Designing a nanobody against a bacterial acylphosphatase

The target is a bacterial acylphosphatase: MTRKAVLARVSGRVQGVGFRYFTLQSAQKLGVTGYVRNLPDGSVEAFIQGEAGSVEACLVALGRGPSFSHVDRVEITEADIAEDHPTFRIR

The starting nanobody, numbered sequentially along its chain: QVQLQESGGGLVQAGGSLRLSCAASGTIVRILGMGWYRQAPGKEREFVATIVRGNTKEYADSVKGRFTISRDNAKNTVYLQMNSLKPEDTAVYYCAVQMPDADDSSGMRMYWGQGTQVTVSS

In silico complex, binder last:
């Protein structure tokens, strides 16, 4: 069982369109933990960790986004597993 | 540059079936996910189905049990088997792939095909 963690920065028309809630729902369905938050520059940051296949599926979902969003790019950075995120939360 | 070619659309009676194909060609960097979206006249483009590199599949609720997504990795091709078609499935169906930029493997983008029309008559 391979676990991984990533920090994703999602750019585009992604704030004010339900993106954080969409991300929470996707993460809960896939069993990944971490957080999602709006950044001051208009992007959305998501820290995602869990089983490697589930993390990849969550990244695919972030690239899709909810209705009325427009995702231009998802920047993905490898990260270390963080034990202080036992669930997925909106920040 | 990646090119996406959809095929398999057409006119079908309600209750019928169609199989869509989408082949990716050109400059292909490791594909993370492939999927299908659709857009009916006067509506927003909506998610239909996606398949991730690890074979995880996801479907919109409106198509679960009727549509099946699959892929052939050797051909970089994704398929959508559409059964029990309804008039409300009428739309242009778009193929999409998610893959890293050729110049910056840390970035992922959605690349889109031109679309194929599916028309379901009652």
């Amino acid at each position: 069982m391979t676990r991984k963690a990533v920090l994703a920065r999602v750019s585009g028309r992604v704030q004010g369109v339900g993106f954080r809630y969409f991300t929470l729902q996707s993460a809960q369905k896939l069993g990944v933990t971490g957080y999602v938050r709006n950044l001051p520059d208009g992007s959305v940051e998501a820290f995602i960790q869990g089983e490697a296949g589930s993390v990849e599926a969550c990244l695919v979902a972030l690239g899709r986004g909810p209705s009325f969003s427009h995702v231009d790019r998802v920047e993905i950075t490898e990260a270390d597993i963080a034990e202080d995120h036992p669930t997925f939360r909106i920040r | 540059q990646v090119q996406l070619q959809e095929s398999g659309g057409g006119l079908v009676q309600a209750g019928g079936s169609l199989r869509l194909s989408c082949a990716a060609s050109g400059t292909i960097v490791r594909i993370l996910g492939m999927g299908w979206y659709r857009q009916a006249p006067g509506k927003e483009r909506e998610f239909v189905a996606t398949i991730v590199r690890g074979n995880t599949k996801e479907y919109a609720d409106s198509v679960k049990g009727r549509f099946t997504i699959s892929r052939d990795n050797a051909k970089n091709t994704v398929y959508l088997q559409m059964n029990s078609l309804k008039p409300e499935d009428t739309a242009v169906y778009y193929c999409a792939v998610q893959m890293p930029d050729a110049d910056d493997s840390s970035g992922m983008r959605m690349y889109w095909g031109q679309g194929t029309q599916v028309t379901v008559s009652s």

All structures and binding effects here are computed rather than measured, so they may be mistaken.

Round 1. Q: What does R to D at position 109, in the binder's CDR3, do? A: The mutant is predicted to bind much more weakly. R109 lies against the target's R73, despite their like charges, and hydrogen bonds to the backbone of D72. Aspartate might seem a natural partner for R73, yet the mutant cannot be placed reliably on the target. It may be too short to cover R73, and it could repel D72.

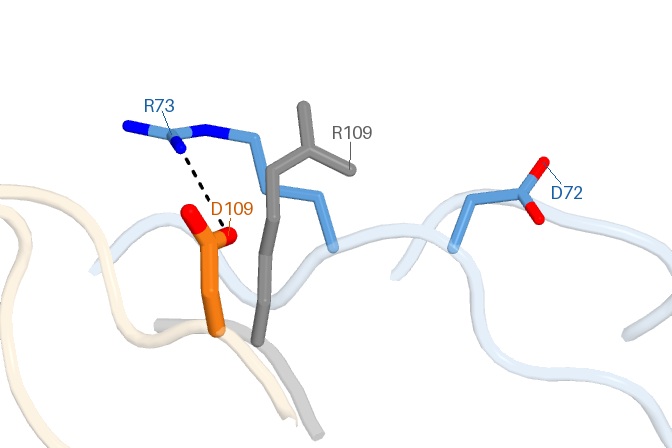
R to D at position 109 near the target's D72 and R73, with the old side chain gray, the new one orange and target residues blue. Only one of the repeated predictions is pictured each time, with dashes for its possible hydrogen bonds; only those that persist from model to model count as bonds in the text.

Round 2. Q: How does Q to R at position 98, also in CDR3, fare? A: The predicted effect is strongly negative. Q98 rests on the target's helical V60 and hydrogen bonds to its backbone. With arginine, no convincing complex emerges. The longer, charged side chain probably fits poorly where a neutral amide sits.

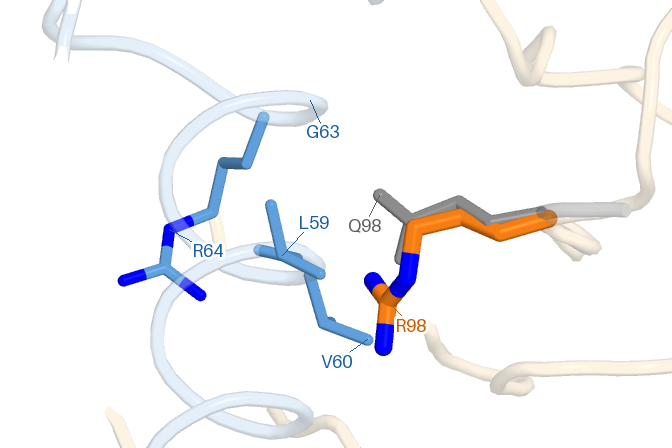
Q to R at position 98, overlaid on the earlier design's pose, with the target's L59, V60, G63 and R64.

Round 3. Q: What about R to E at position 53, in CDR2? A: Predicted binding is far weaker. R53 forms a salt bridge with the target's E56. The mutant has no dependable placement, plausibly because reversing the charge turns that attraction into repulsion.

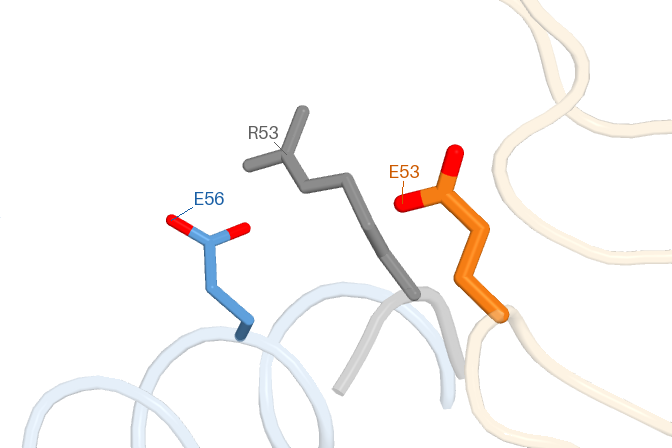
R to E at position 53, beside the target's E56.

Round 4. Q: What follows from M to W at position 108, in CDR3? A: This design is predicted to bind much more weakly. M108 pairs its backbone with that of V74, in a target strand, and its side chain nestles against the same residue. Tryptophan leaves the binding arrangement uncertain. Its rigid rings may not fit a space that suits flexible methionine.

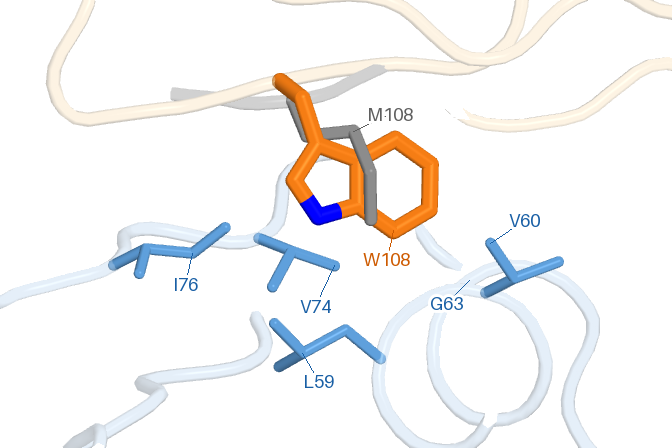
M to W at position 108, among the target's L59, V60, G63, V74 and I76.

Round 5. Q: And M to A at position 108? A: The predicted effect is again large and negative. Alanine could in principle keep the backbone hydrogen bond to the target's V74, but no reliable complex forms in the model. With both a larger and a smaller residue failing, methionine's size and shape seem to matter.

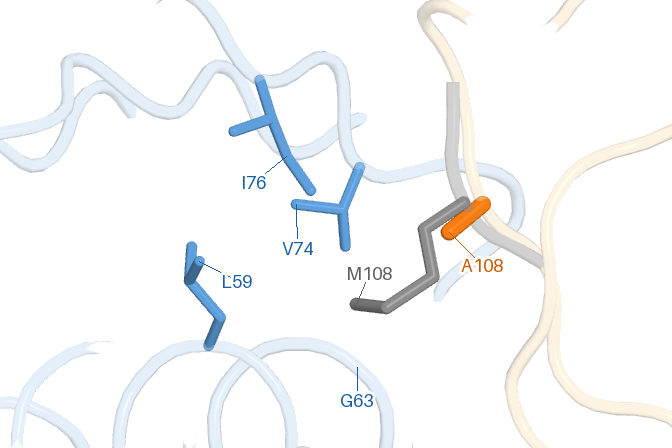
M to A at position 108, with the target's L59, G63, V74 and I76.

Round 6. Q: What happens with E to H at position 58, in CDR2? A: The nanobody is predicted to bind far more weakly. E58 forms salt bridges with the target's helical K29 and R64. Histidine offers these basic residues no negative charge, which may be why the mutant finds no clear position on the target.

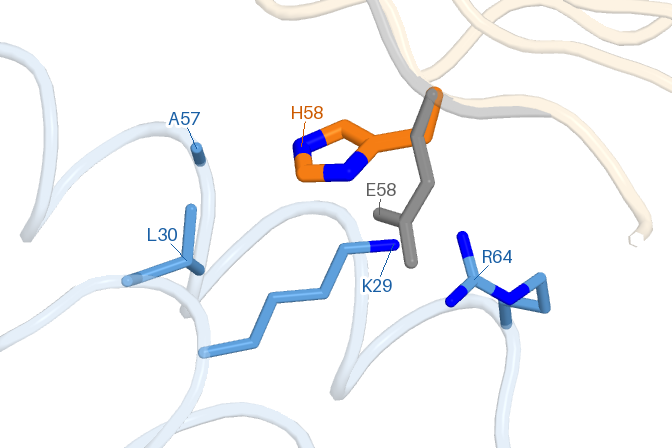
E to H at position 58, overlaid on the earlier design's pose, with the target's K29, L30, A57 and R64.

Round 7. Q: What does E to Y at position 58 give? A: Much weaker predicted binding. Tyrosine can hydrogen bond and offers a broad ring, but it cannot reproduce the salt bridges to the target's K29 and R64. Once more, the modelled complex is too uncertain to show new contacts.

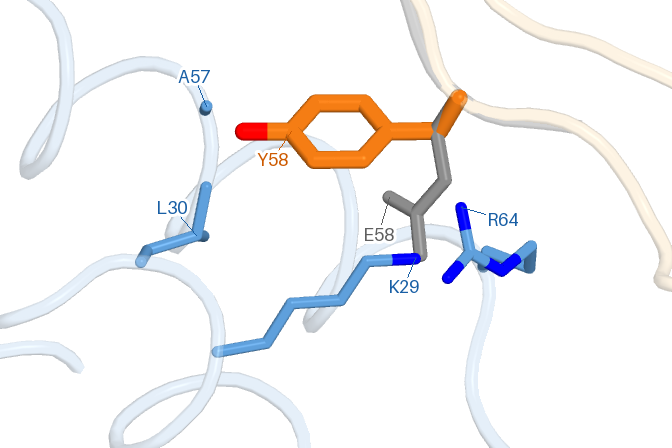
E to Y at position 58, overlaid on the earlier design's pose, near the target's K29, L30, A57 and R64.

Round 8. Q: How does G to F at position 33, in CDR1, turn out? A: Its predicted effect is strongly negative. G33 only grazes the target's V60, which might suggest a gap to fill. The phenylalanine mutant has no trustworthy placement, however, so the ring may crowd the target helix or neighboring binder residues.

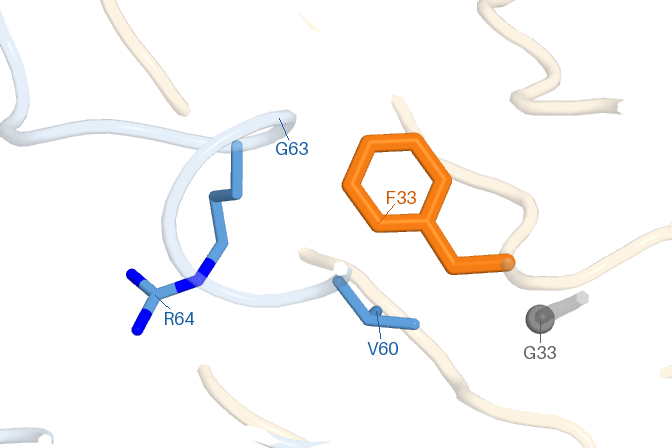
G to F at position 33, near the target's V60, G63 and R64.

Round 9. Q: What comes of L to E at position 32, in CDR1? A: The variant is predicted to bind much more weakly. L32 leans on the target's E56 and V60. Glutamate would put a negative charge beside an acid and a hydrophobic side chain, a likely reason the model cannot settle on a complex.

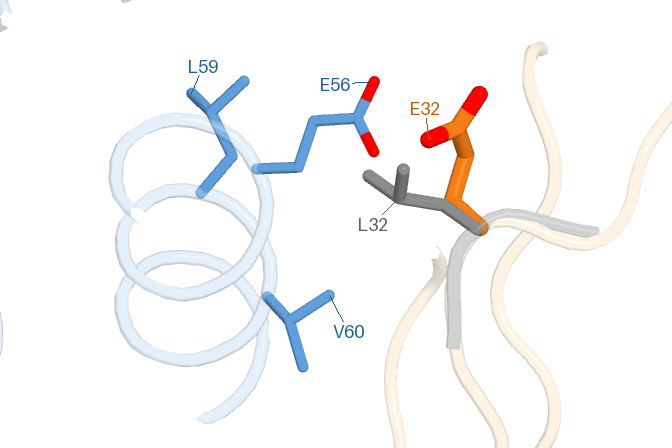
L to E at position 32, overlaid on the earlier design's pose, with the target's E56, L59 and V60.

Round 10. Q: What does T to Y at position 56, in CDR2, do? A: The mutant is predicted to bind much more tightly. T56 contacts only the target's A57, whereas Y56 keeps that contact and also reaches the target's L30. The ring probably covers hydrophobic helix surface that threonine is too short to reach. This becomes the best design so far, and Y56 is carried forward.

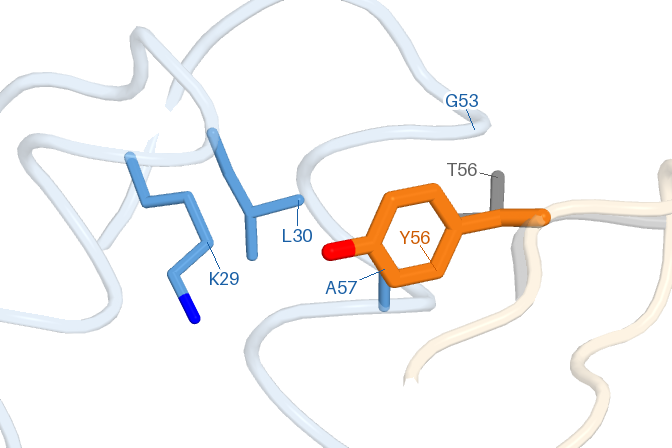
T to Y at position 56, with the target's K29, L30, G53 and A57.

Round 11. Q: With Y56 in place, how does E to P at position 58 fare? A: The predicted effect is large and negative. The salt bridges to the target's K29 and R64 vanish, and proline makes no lasting contact. The binder's R30 gains a salt bridge with the target's E56, but L32 comes away from E56 and V60, and V52 from E56. Proline may distort the backbone, though the missing negative charge is what every replacement here shares.

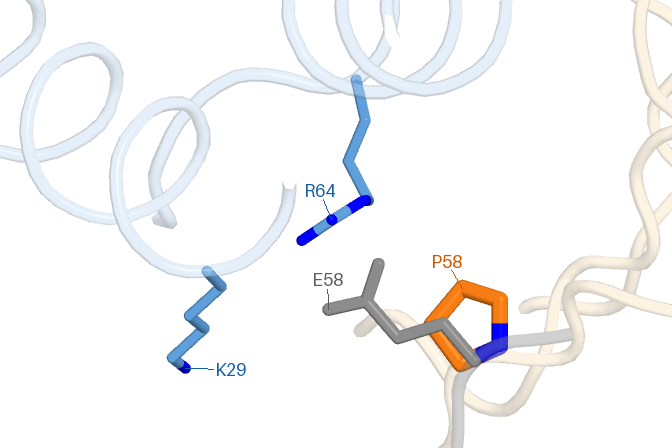
E to P at position 58, beside the target's K29 and R64.

Round 12. Q: What about Q to V at position 98? A: This one is predicted to bind more weakly than the best design so far. Valine cannot make glutamine's hydrogen bond to the backbone of the target's V60, and it hardly reaches that residue. The binder's L32 also loses contact with E56 and V60, and V52 with E56, suggesting that Q98 helps seat the neighboring loops.

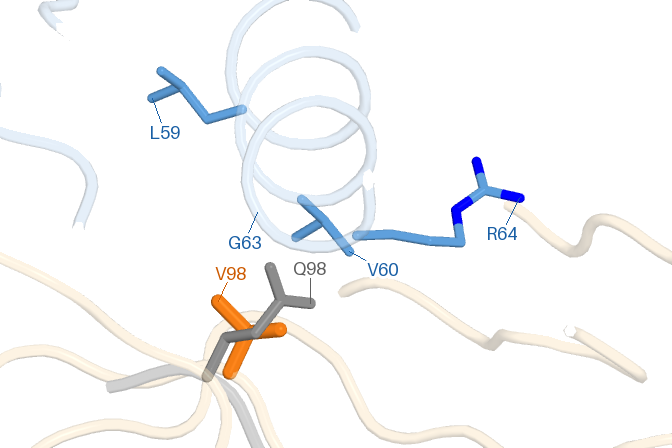
Q to V at position 98, with the target's L59, V60, G63 and R64.

Round 13. Q: What does Q to R at position 98 do now that Y56 is present? A: Predicted binding is again far weaker. In place of glutamine's close fit against the target's V60, there is no dependable complex at all. The gain from Y56 apparently cannot offset a long, charged residue here.

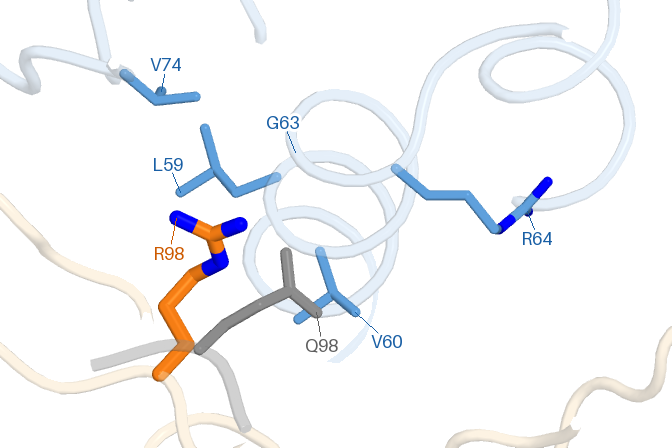
Q to R at position 98, near the target's L59, V60, G63, R64 and V74.

Round 14. Q: How does D to E at position 103, in CDR3, turn out? A: Predicted binding is essentially unchanged. Neither side chain makes a persistent contact with the target, and the charge is the same, so the extra length probably has little to act on. D103 stays.

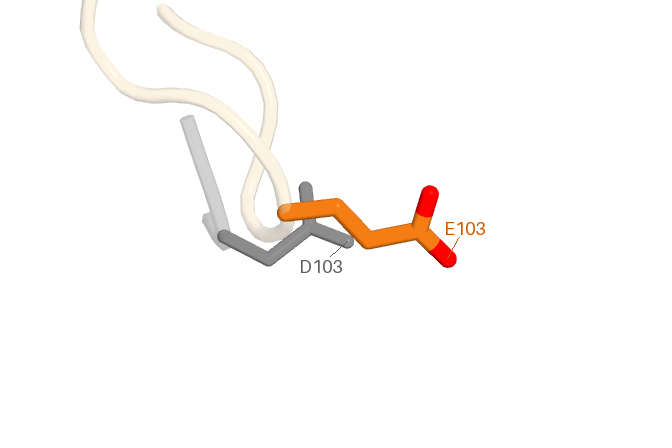
D to E at position 103, with no target residue close enough to be drawn.

Round 15. Q: What follows from G to T at position 107, in CDR3? A: The predicted effect is positive. Glycine only brushes the target's R73, V74 and E75, while threonine sits firmly against R73. The binder's D101 and D104 lose their salt bridges with R73, yet the design still improves. The new packing, or a less flexible loop, may outweigh that loss. T107 joins Y56 in the best design so far.

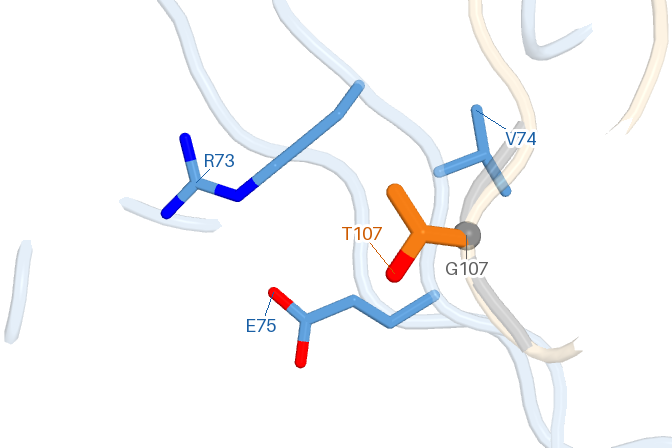
G to T at position 107, alongside the target's R73, V74 and E75.

Round 16. Q: On this background, what does Q to L at position 98 give? A: It is predicted to bind much more weakly. Leucine still rests on the target's V60 but cannot hydrogen bond to its backbone. The binder's E44 and M110 pick up contacts with the target's F68 and R64, respectively, while M108 loses its packing against L59 and V74. The nanobody seems to shift into a poorer fit.

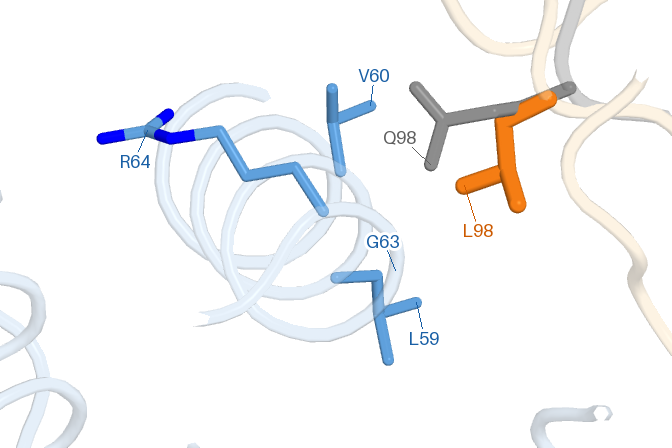
Q to L at position 98, with the target's L59, V60, G63 and R64.

Round 17. Q: What happens with R to Y at position 109? A: The predicted effect is about neutral. In the best design so far, R109 lies against the target's R73 without its earlier hydrogen bond to D72. Tyrosine keeps that packing and removes the like-charge pairing, but the binder's M108 loses contact with the target's I76, so the changes may cancel. Taken with round 1, this suggests that a sizeable side chain matters more than a positive charge. R109 is kept.

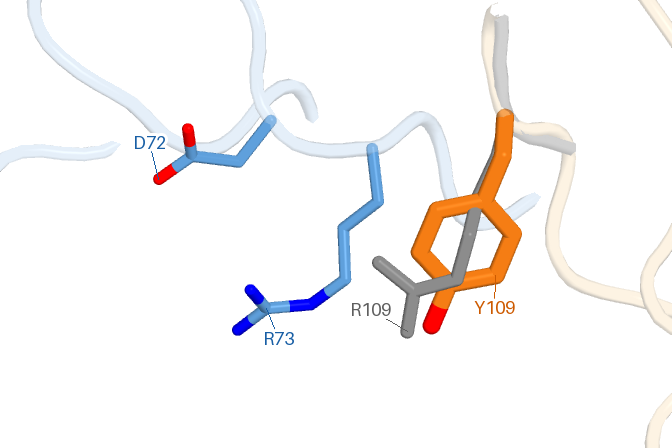
R to Y at position 109, next to the target's D72 and R73.

Round 18. Q: How does Q to I at position 98 fare? A: The mutant is predicted to bind far more weakly. Isoleucine contacts the target's V60 and G63, but the hydrogen bond to the V60 backbone is gone. The binder's L32 leaves E56 and V60, and its R30 takes over from R53 in pairing with E56. Hydrophobic contact alone does not appear to replace glutamine's amide.

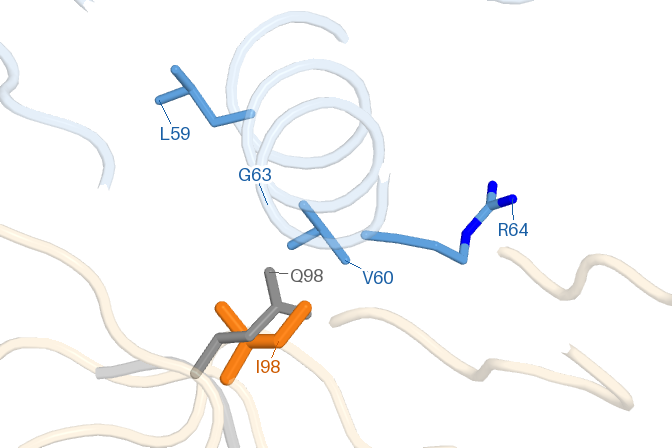
Q to I at position 98, among the target's L59, V60, G63 and R64.

The best design overall comes from round 15 and combines T to Y at position 56 with G to T at position 107. It is predicted to bind much more tightly than the starting nanobody, with a confidently modelled interface.

Its sequence is: QVQLQESGGGLVQAGGSLRLSCAASGTIVRILGMGWYRQAPGKEREFVATIVRGNYKEYADSVKGRFTISRDNAKNTVYLQMNSLKPEDTAVYYCAVQMPDADDSSTMRMYWGQGTQVTVSS

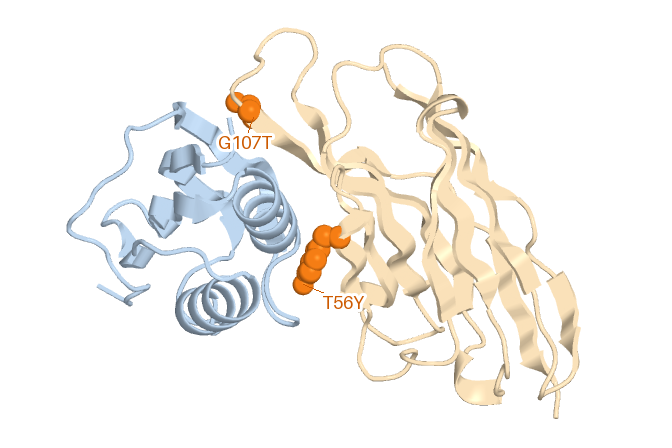
The final complex, with the target pale blue, the binder pale orange and the side chains that differ from the start as orange spheres.

So what does this target want from a binder? On its helices, the predictions favor hydrophobic cover flanked by matched charges. The binder's L32 and V52 cover E56 and V60, and a tyrosine at position 56 spans L30 and A57. Position 53 favors a positive side chain for the target's E56, and position 58 a negative one for K29 and R64. The framework's Y37 and F47 also lie against R64, though they go untested. At position 98, glutamine beats every alternative tried, probably because it both fits against V60 and hydrogen bonds to its backbone.

Along the target's strand, the favored design pairs the backbones of S106 and M108 with I76 and V74. Position 108 suits a flexible hydrophobic side chain, with methionine reaching L59, V74 and I76. The target's R73 is best met by packing, from threonine at 107 and arginine or tyrosine at 109.

The predictions argue against removing the charge at 58, putting an acid at 32, 53 or 109, adding a bulky ring at 33 or 108, shrinking 108 to alanine, or trading Q98 for arginine or a branched hydrophobic residue.